Mutations in a minibinder against a microsporidian Brix domain-containing protein

The target was a Brix domain-containing protein from Microsporidia.

Target sequence: MTSVILSTRGASVKIRHLMKDISRLVKVEEEQKWDMGKNYGELRSLMTINECDSMLFFRSTKRSDDLWMGILDGVSVLFRMHNMSTMRDCNFPVNSFKDCGYVLMFSKEFEDIEHLKYAKDVIEHIFRSNETKDKALCFFYLDGVIWVRCYKIGKKLEEIGPRLVLEVLKVLEKCFEGKALYKAEKENLFARKDSN

Starting binder sequence: SRALRRSGHALAGLPITGNPAILRLAVLMYKEFEKEFKKWLKDDMDPDDPDDVLLVKLGKRYLKEAKQNIRDAIDKYWGDDELFNRLFN

Structure prediction before any mutation:
């Protein structure tokens, strides 16, 4: 199944490049840019119209860069994105995860912490891929945030994908609607410092 | 040193499945962390900085745990004592 991907109008060049990097990892249907103020029910309609079961919505504003991941018949999770480095920014090879897939790797905290269990669920649903011998998309939890790294596993470990940090801000029981199952109380200061 | 601590934590927390790619990932992460940790110990560690003293202890723990996790996974999924030696020698 395929995911809808879209951003708010006016998203930065870095966000547009990151979306392109993500499109190399996940089969997506790109939708028109989103105008703030529209009813989020329309996001669910876009998934149905495109015969997609999930969504990556890059809600970027002057104040912050947020990413919603939603499952049409499941939960949705709002992340704050930090420390983005696209493949272009770091001169990483732009070669194709799409040719042979990757394995997903989640650090052990994703089994223990409730809001991370939900984050793992949406990430696994959207980024699911055929198993491969030589590529990994890794999610490490430390200092209250999720560190995302992509690797090619050869004779040496080679970093090949975008870098980013995800801070879980909110989990909704339904796709862009319903009761909040989790809501972060304050911004994580560790995620704001640049590290690698 | 923050990056080094993150790398060690990621290595020690890696769940190793029966997928050969994950085993190779774990071994390569181990070797890279060990190299960077030893370099940091030699070149940058300040024994008067409590955070650096803690990182020495954590780094040694991360290496020990990661090696044991790799050994345990090999025993569980491959049952081949010689595989561990081949991967690290």
């Amino acid at each position: 199944m395929t995911s809808v991907i879209l951003s708010t109008r006016g998203a930065s060049v870095k966000i547009r490049h990151l979306m392109k990097d993500i499109s190399r990892l996940v089969k997506v249907e790109e939708e028109q840019k989103w105008d703030m103020g529209k009813n989020y029910g329309e996001l669910r309609s876009l998934m149905t119209i495109n015969e997609c079961d999930s969504m990556l919505f890059f809600r970027s504003t002057k104040r912050s860069d947020d990413l919603w991941m939603g499952i049409l018949d499941g939960v949705s999770v709002l992340f704050r994105m930090h420390n983005m480095s696209t493949m272009r920014d770091c001169n990483f090879p732009v070669n194709s995860f799409k040719d042979c897939g990757y394995v997903l790797m989640f650090s052990k905290e994703f089994e223990d912490i409730e809001h991370l269990k939900y984050a793992k669920d949406v990430i696994e649903h959207i980024f699911r891929s055929n198993e491969t011998k030589d590529k990994a998309l890794c999610f490490f939890y430390l200092d209250g945030v999720i560190w995302v790294r992509c690797y090619k596993i050869g004779k040496k470990l080679e970093e090949i994908g975008p870098r980013l940090v995800l801070e879980v801000l909110k989990v909704l029981e339904k796709c862009f609607e319903g009761k909040a199952l989790y809501k972060a109380e304050k911004e994580n200061l560790f995620a704001r410092k640049d590290s690698n | 040193s923050r990056a080094l601590r993150r790398s060690g934590h990621a290595l020690a927390g890696l769940p190793i499945t029966g997928n050969p790619a994950i085993l190779r990932l774990a071994v390569l992460m181990y070797k890279e962390f060990e190299k960077e940790f030893k370099k940091w110990l030699k070149d940058d560690m300040d024994p008067d900085d409590p955070d650096d003293v803690l990182l020495v202890k954590l780094g040694k723990r991360y290496l020990k745990e990661a090696k044991q996790n790799i050994r345990d996974a090999i025993d569980k999924y491959w049952g081949d004592d010689e595989l561990f030696n081949r991967l690290f020698n």

Nothing here was measured: all structures and outcomes are computed predictions.

1. The starting design served as the parent for L28P, in the binder's second helix, where the leucine rested against target residues I153, K156 and L157. Predicted binding was much weaker, and the parent was kept. The mutant could not be placed reliably on the target. Proline probably did harm both by removing a sizeable nonpolar side chain and by disturbing the backbone hydrogen bonds of the helix.

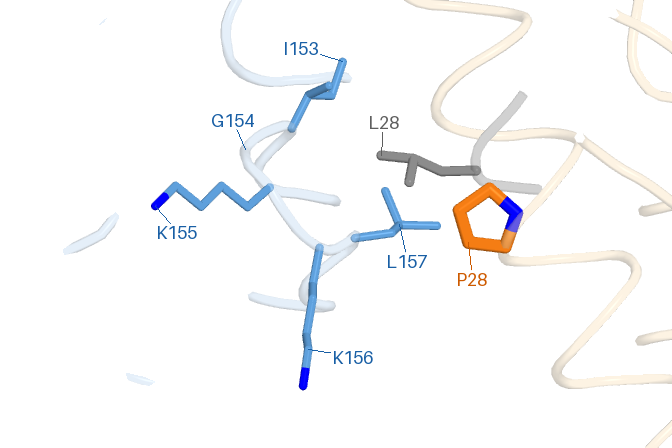
Binder mutation L28P, with the old side chain in gray, the new one in orange and target residues I153 to L157 in blue. Only one of the repeated predictions is pictured each time, with dashes for its possible hydrogen bonds; some don't hold up in repeat predictions, and the text doesn't count them.

2. L28E replaced the same leucine, beside target I153, K156 and L157, with a negatively charged side chain. The modelled interface deteriorated sharply, leaving no trustworthy bound arrangement, and L28 was retained. Glutamate fits readily into helices, so the loss of nonpolar packing may be damaging enough even without a distorted backbone.

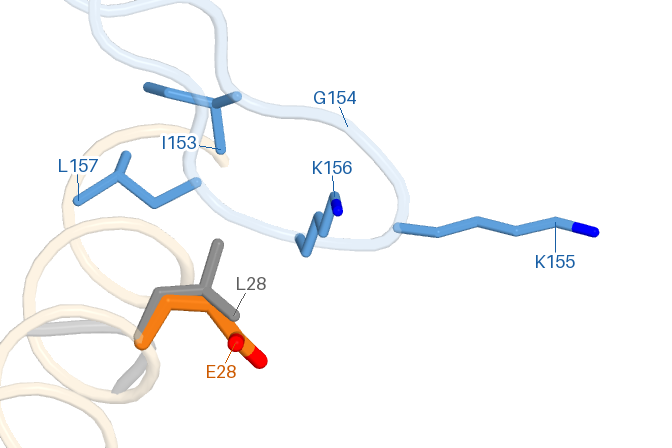
L28E on the binder, beside target residues I153, K156 and L157.

3. R2Q removed a positive charge near the beginning of the binder's first helix, where the arginine only grazed target D143 and F190. Predicted binding was essentially unchanged, and the mutation was not adopted. Glutamine made no lasting contact with the target, which suggests that the arginine's glancing contacts had contributed little.

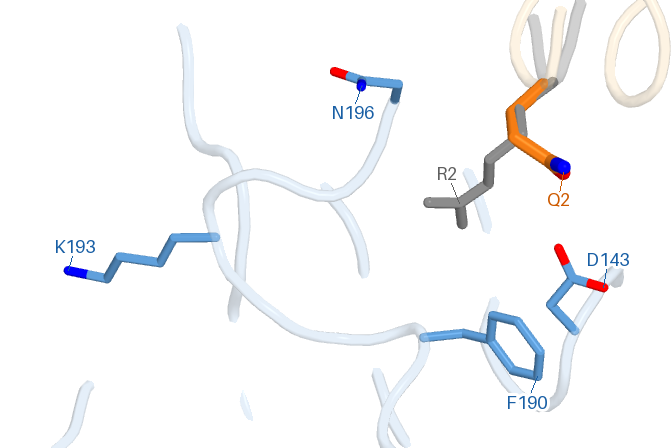
R2Q on the binder, with target residues D143, F190, K193 and N196.

4. In the loop between the binder's first and second helices, L14 lay against target M105. With the mutation L14E, predicted binding became far weaker, and the parent stayed in place. No dependable complex emerged. A likely explanation is that leucine and methionine shield each other from water, whereas a carboxylate in that spot would have to shed its water without gaining a polar partner.

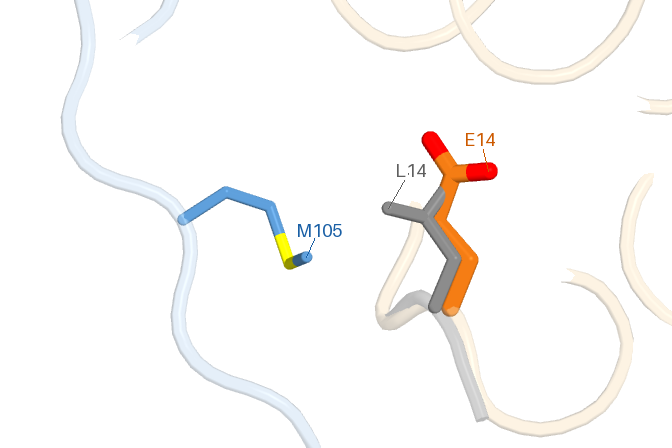
The L14E mutant superimposed on the bound parent, next to target M105.

5. A3H put a larger, polar ring in the first helix, where the binder's alanine just reached target N196. The modelled interface was neither better nor worse, so A3 remained. Histidine found no steady partner on the target, and the position appeared to lie at the margin, with room to spare.

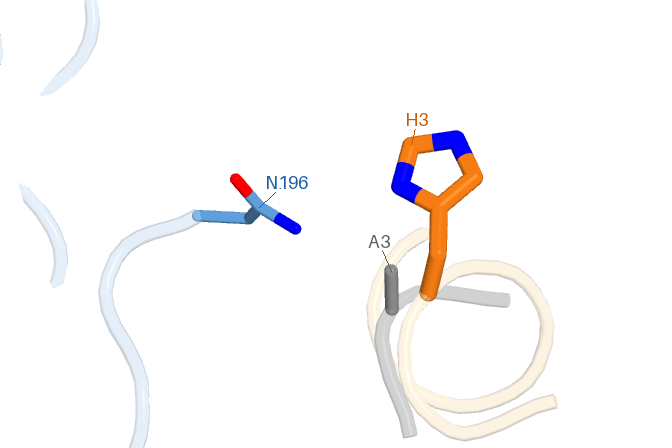
A3H on the binder, near target N196.

6. R6V shortened a side chain of the first helix that lay across target L142 and W147. Predicted binding held about level, and the parent was retained. Valine packed against the same residues, suggesting that the arginine had served largely through its hydrocarbon stem. Elsewhere, binder R2 gained packing with target W147 and F190, while binder G13 lost its hydrogen bond to target K108 and binder L25 lost contact with target L157. These shifts may have offset one another.

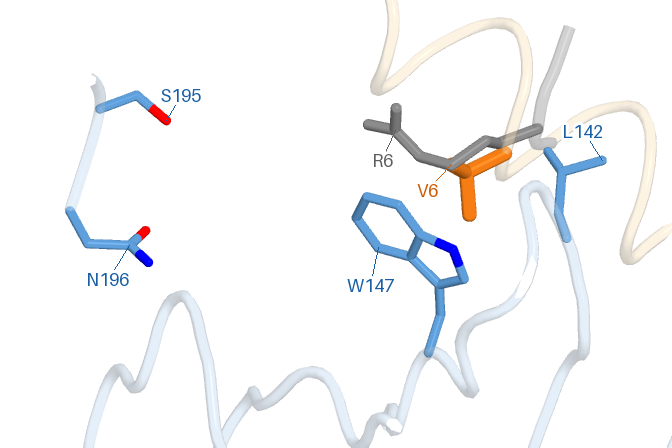
R6V on the binder, with target residues L142, W147, S195 and N196.

7. L28R placed a long, positively charged residue where the second helix met target I153, K156 and L157. The mutant was predicted to bind much more weakly and was set aside. Its position on the target was uncertain. Repulsion from target K156 might have contributed, but because glutamate and proline also fared badly, the simpler inference is that this site needed leucine's nonpolar bulk.

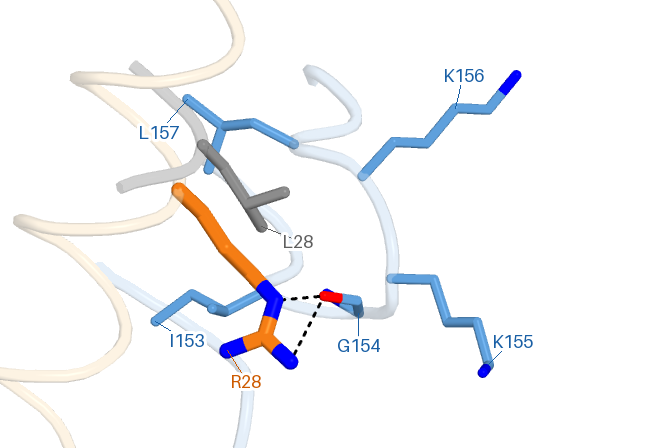
L28R on the binder, alongside the target segment from I153 to L157.

8. G13P altered the end of the binder's first helix, where the glycine formed a backbone-to-backbone hydrogen bond with target K108. The modelled interface deteriorated severely, and G13 was kept. The prediction did not settle on a convincing complex. Glycine permits close approach and unusual backbone angles, whereas proline is rigid and lacks an amide hydrogen, so the geometry behind that bond was probably disrupted.

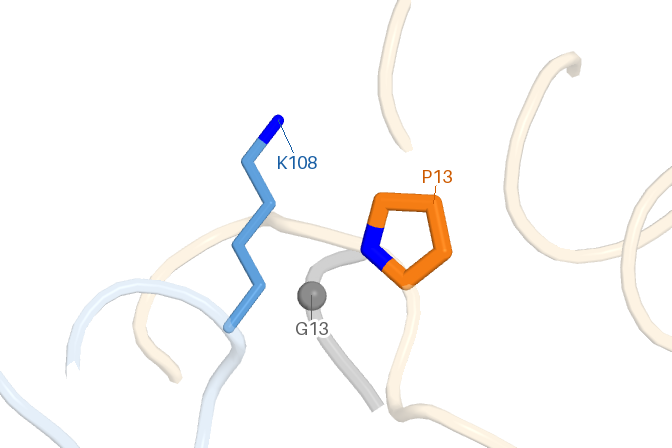
G13P on the binder, next to target K108.

9. Binder L25, in the second helix, touched target L157, and L25W exchanged it for a much larger aromatic residue. Far weaker predicted binding followed, so the leucine stayed. No reliable contacts could be assigned to the tryptophan. The surrounding target surface is largely nonpolar, which makes size and shape the likelier problem: the rigid ring may not have fitted between the two proteins.

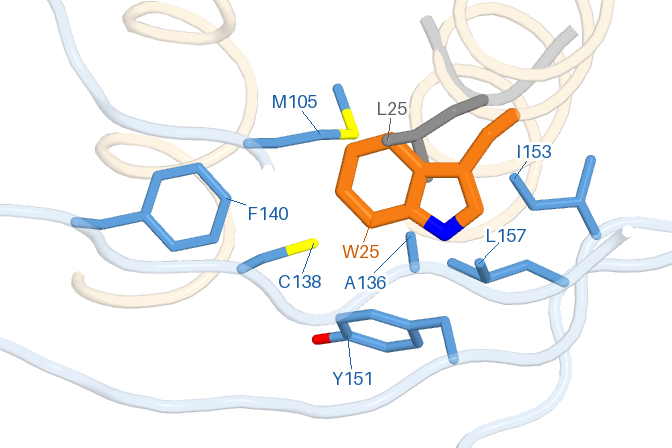
L25W on the binder, among target residues M105, A136, C138, F140, Y151, I153 and L157.

10. A3S added a hydroxyl group to the first-helix alanine that lightly brushed target N196. There was no appreciable change in predicted binding, and the mutation was not carried forward. Serine had no persistent contact, although binder R6 gained a salt bridge to target D194. Together with A3H, this suggested that little depended on the side chain at position 3.

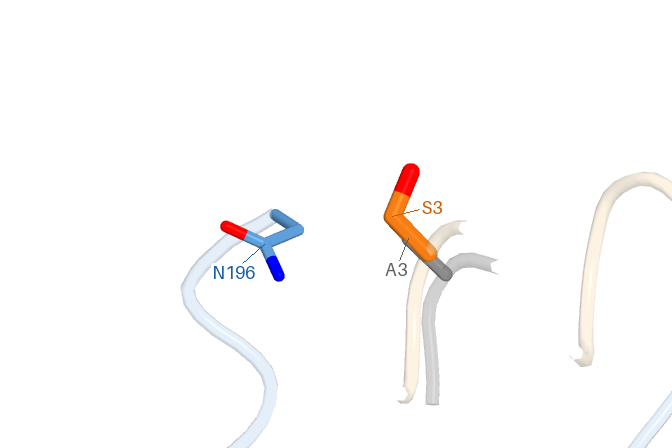
A3S on the binder, beside target N196.

11. R2L substituted a nonpolar residue for the first-helix arginine that skimmed target D143 and F190. The modelled interface fared about as well as before, and the parent was unchanged. Like glutamine, leucine did not engage the target consistently. Simply removing the positive charge at this position seemed to offer no advantage.

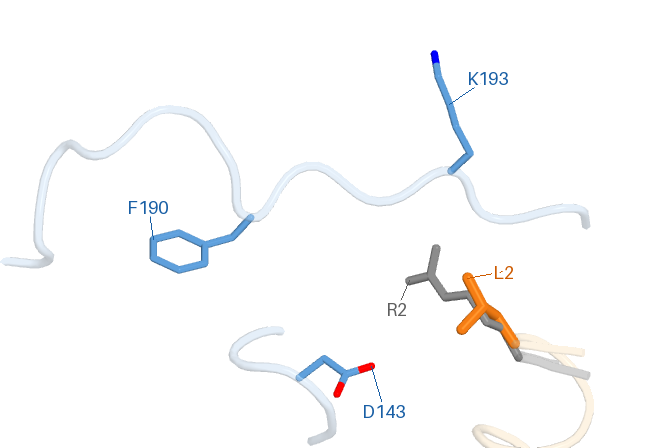
R2L on the binder, with target residues D143, F190 and K193.

12. H9E changed a histidine in the binder's first helix that hydrogen-bonded to target E109 and leaned on target L142. Predicted binding was stronger, and this mutant became the parent. The glutamate kept neither contact and sat close to target D143, a like charge that would ordinarily repel it. Meanwhile, the salt bridge to D143 passed from binder R5 to binder R6. That rearrangement may have helped, but the contacts do not clearly explain the gain.

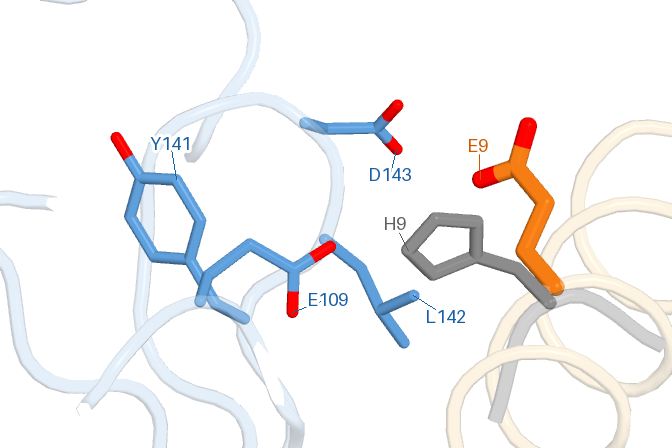
H9E on the binder, with target residues E109, Y141, L142 and D143.

13. In the new parent, E9V replaced the glutamate near target D143 with a small, branched, uncharged residue. The modelled interface deteriorated greatly, and E9 was retained. The mutant had no well-defined placement, even though the like-charge pairing was gone. Both histidine and glutamate had supported a complex, so the site may prefer a polar side chain. Valine's modest tendency to form helices could also have mattered.

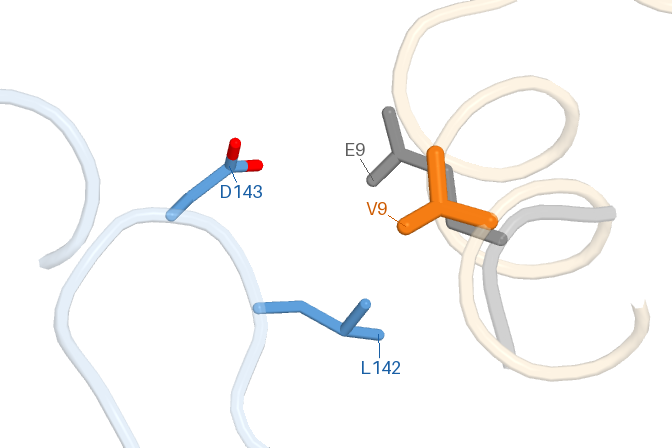
E9V on the binder, near target L142 and D143.

14. I22K introduced a charge early in the binder's second helix, where isoleucine nestled against target V103 and M105. Predicted binding stayed much the same, and the parent kept I22. Lysine made only a faint contact with target L104, while binder P15 gained packing against target M105. The flexible lysine could presumably turn its charge toward water, with the loop making up for some of the lost packing.

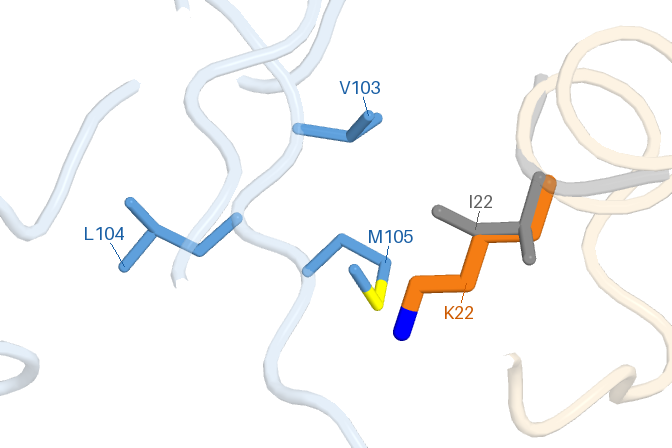
I22K on the binder, with target residues V103, L104 and M105.

15. R2D reversed the charge at binder position 2, where the arginine of this parent made only marginal contact with target F190 and D194. Predicted binding was much stronger, and R2D/H9E became the parent. The aspartate formed a salt bridge with target K193, and binder R5 regained its bridge to target D143. Glutamine and leucine had made no difference here, so the benefit probably came from adding a negative charge. Those mutants lacked H9E, however, so the comparison was not exact.

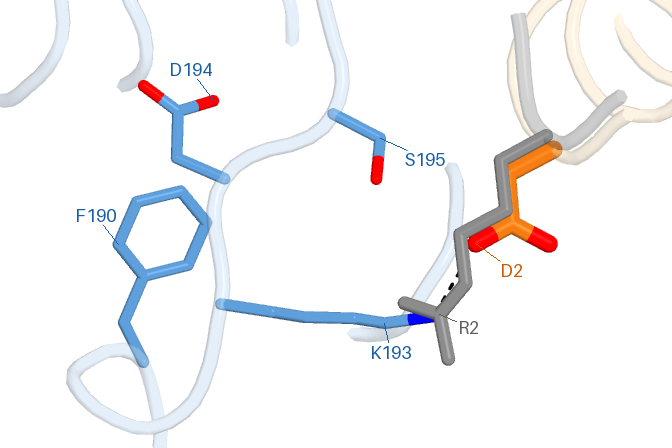
R2D on the binder, with target residues F190, K193, D194 and S195.

16. P15N exchanged a rigid residue for a polar, more flexible one in the binder's loop, where the proline lay against target F106 and S107. The modelled interface improved, and the mutation joined R2D/H9E in the parent. Asparagine packed against target K108, and binder L25 gained contact with target M105. Releasing the proline's constraint may have let the loop and the second helix settle more closely onto the target.

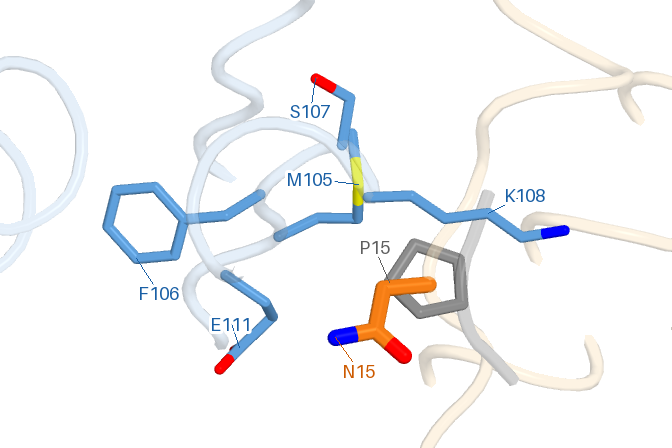
P15N on the binder, with target residues M105, F106, S107, K108 and E111.

17. N19D put a negative charge in the loop just before the binder's second helix, where asparagine scarcely reached target V103. Predicted binding was weaker, and N19 was kept. The aspartate formed a salt bridge with target K133, but binder R6 lost its packing against target D143. The new ion pair may not have repaid that loss and the cost of drawing charged groups partly out of water.

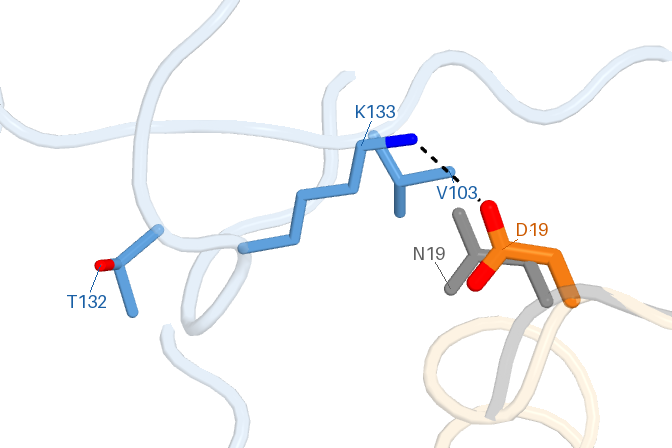
N19D on the binder, with target residues V103, T132 and K133.

The best design overall was R2D/H9E/P15N. Its predicted binding was far stronger than that of the starting design, and its interface was modelled with confidence.

Final binder sequence: SDALRRSGEALAGLNITGNPAILRLAVLMYKEFEKEFKKWLKDDMDPDDPDDVLLVKLGKRYLKEAKQNIRDAIDKYWGDDELFNRLFN

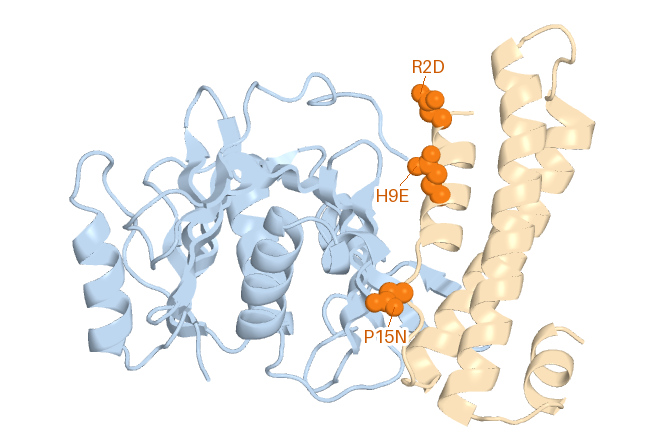
The whole final complex, with the target in pale blue, the binder in pale orange and the side chains changed by R2D/H9E/P15N as orange spheres.

Against this target, the predictions favor a binder with well-fitted nonpolar side chains at the center of the interface: L14 against target M105, L25 against target M105 and L157, and L28 against target K156 and L157. They also favor glycine at binder position 13, with its backbone bonded to target K108. Binder A10 and M29 covered target F140, although neither was varied. The changes to avoid are glutamate at position 14, either charge at 28, proline at 13 or 28, and the bulk of tryptophan at 25.

Around that center, the predictions favor particular polar residues on the binder: aspartate at 2 to pair with target K193, glutamate at 9, and asparagine at 15 beside target K108, with R5 and R6 bridging to target D143. Binder positions 3, 6 and 22 tolerated the replacements tried. Valine at 9 is disfavored, as is aspartate at 19, where an added salt bridge still came with weaker predicted binding.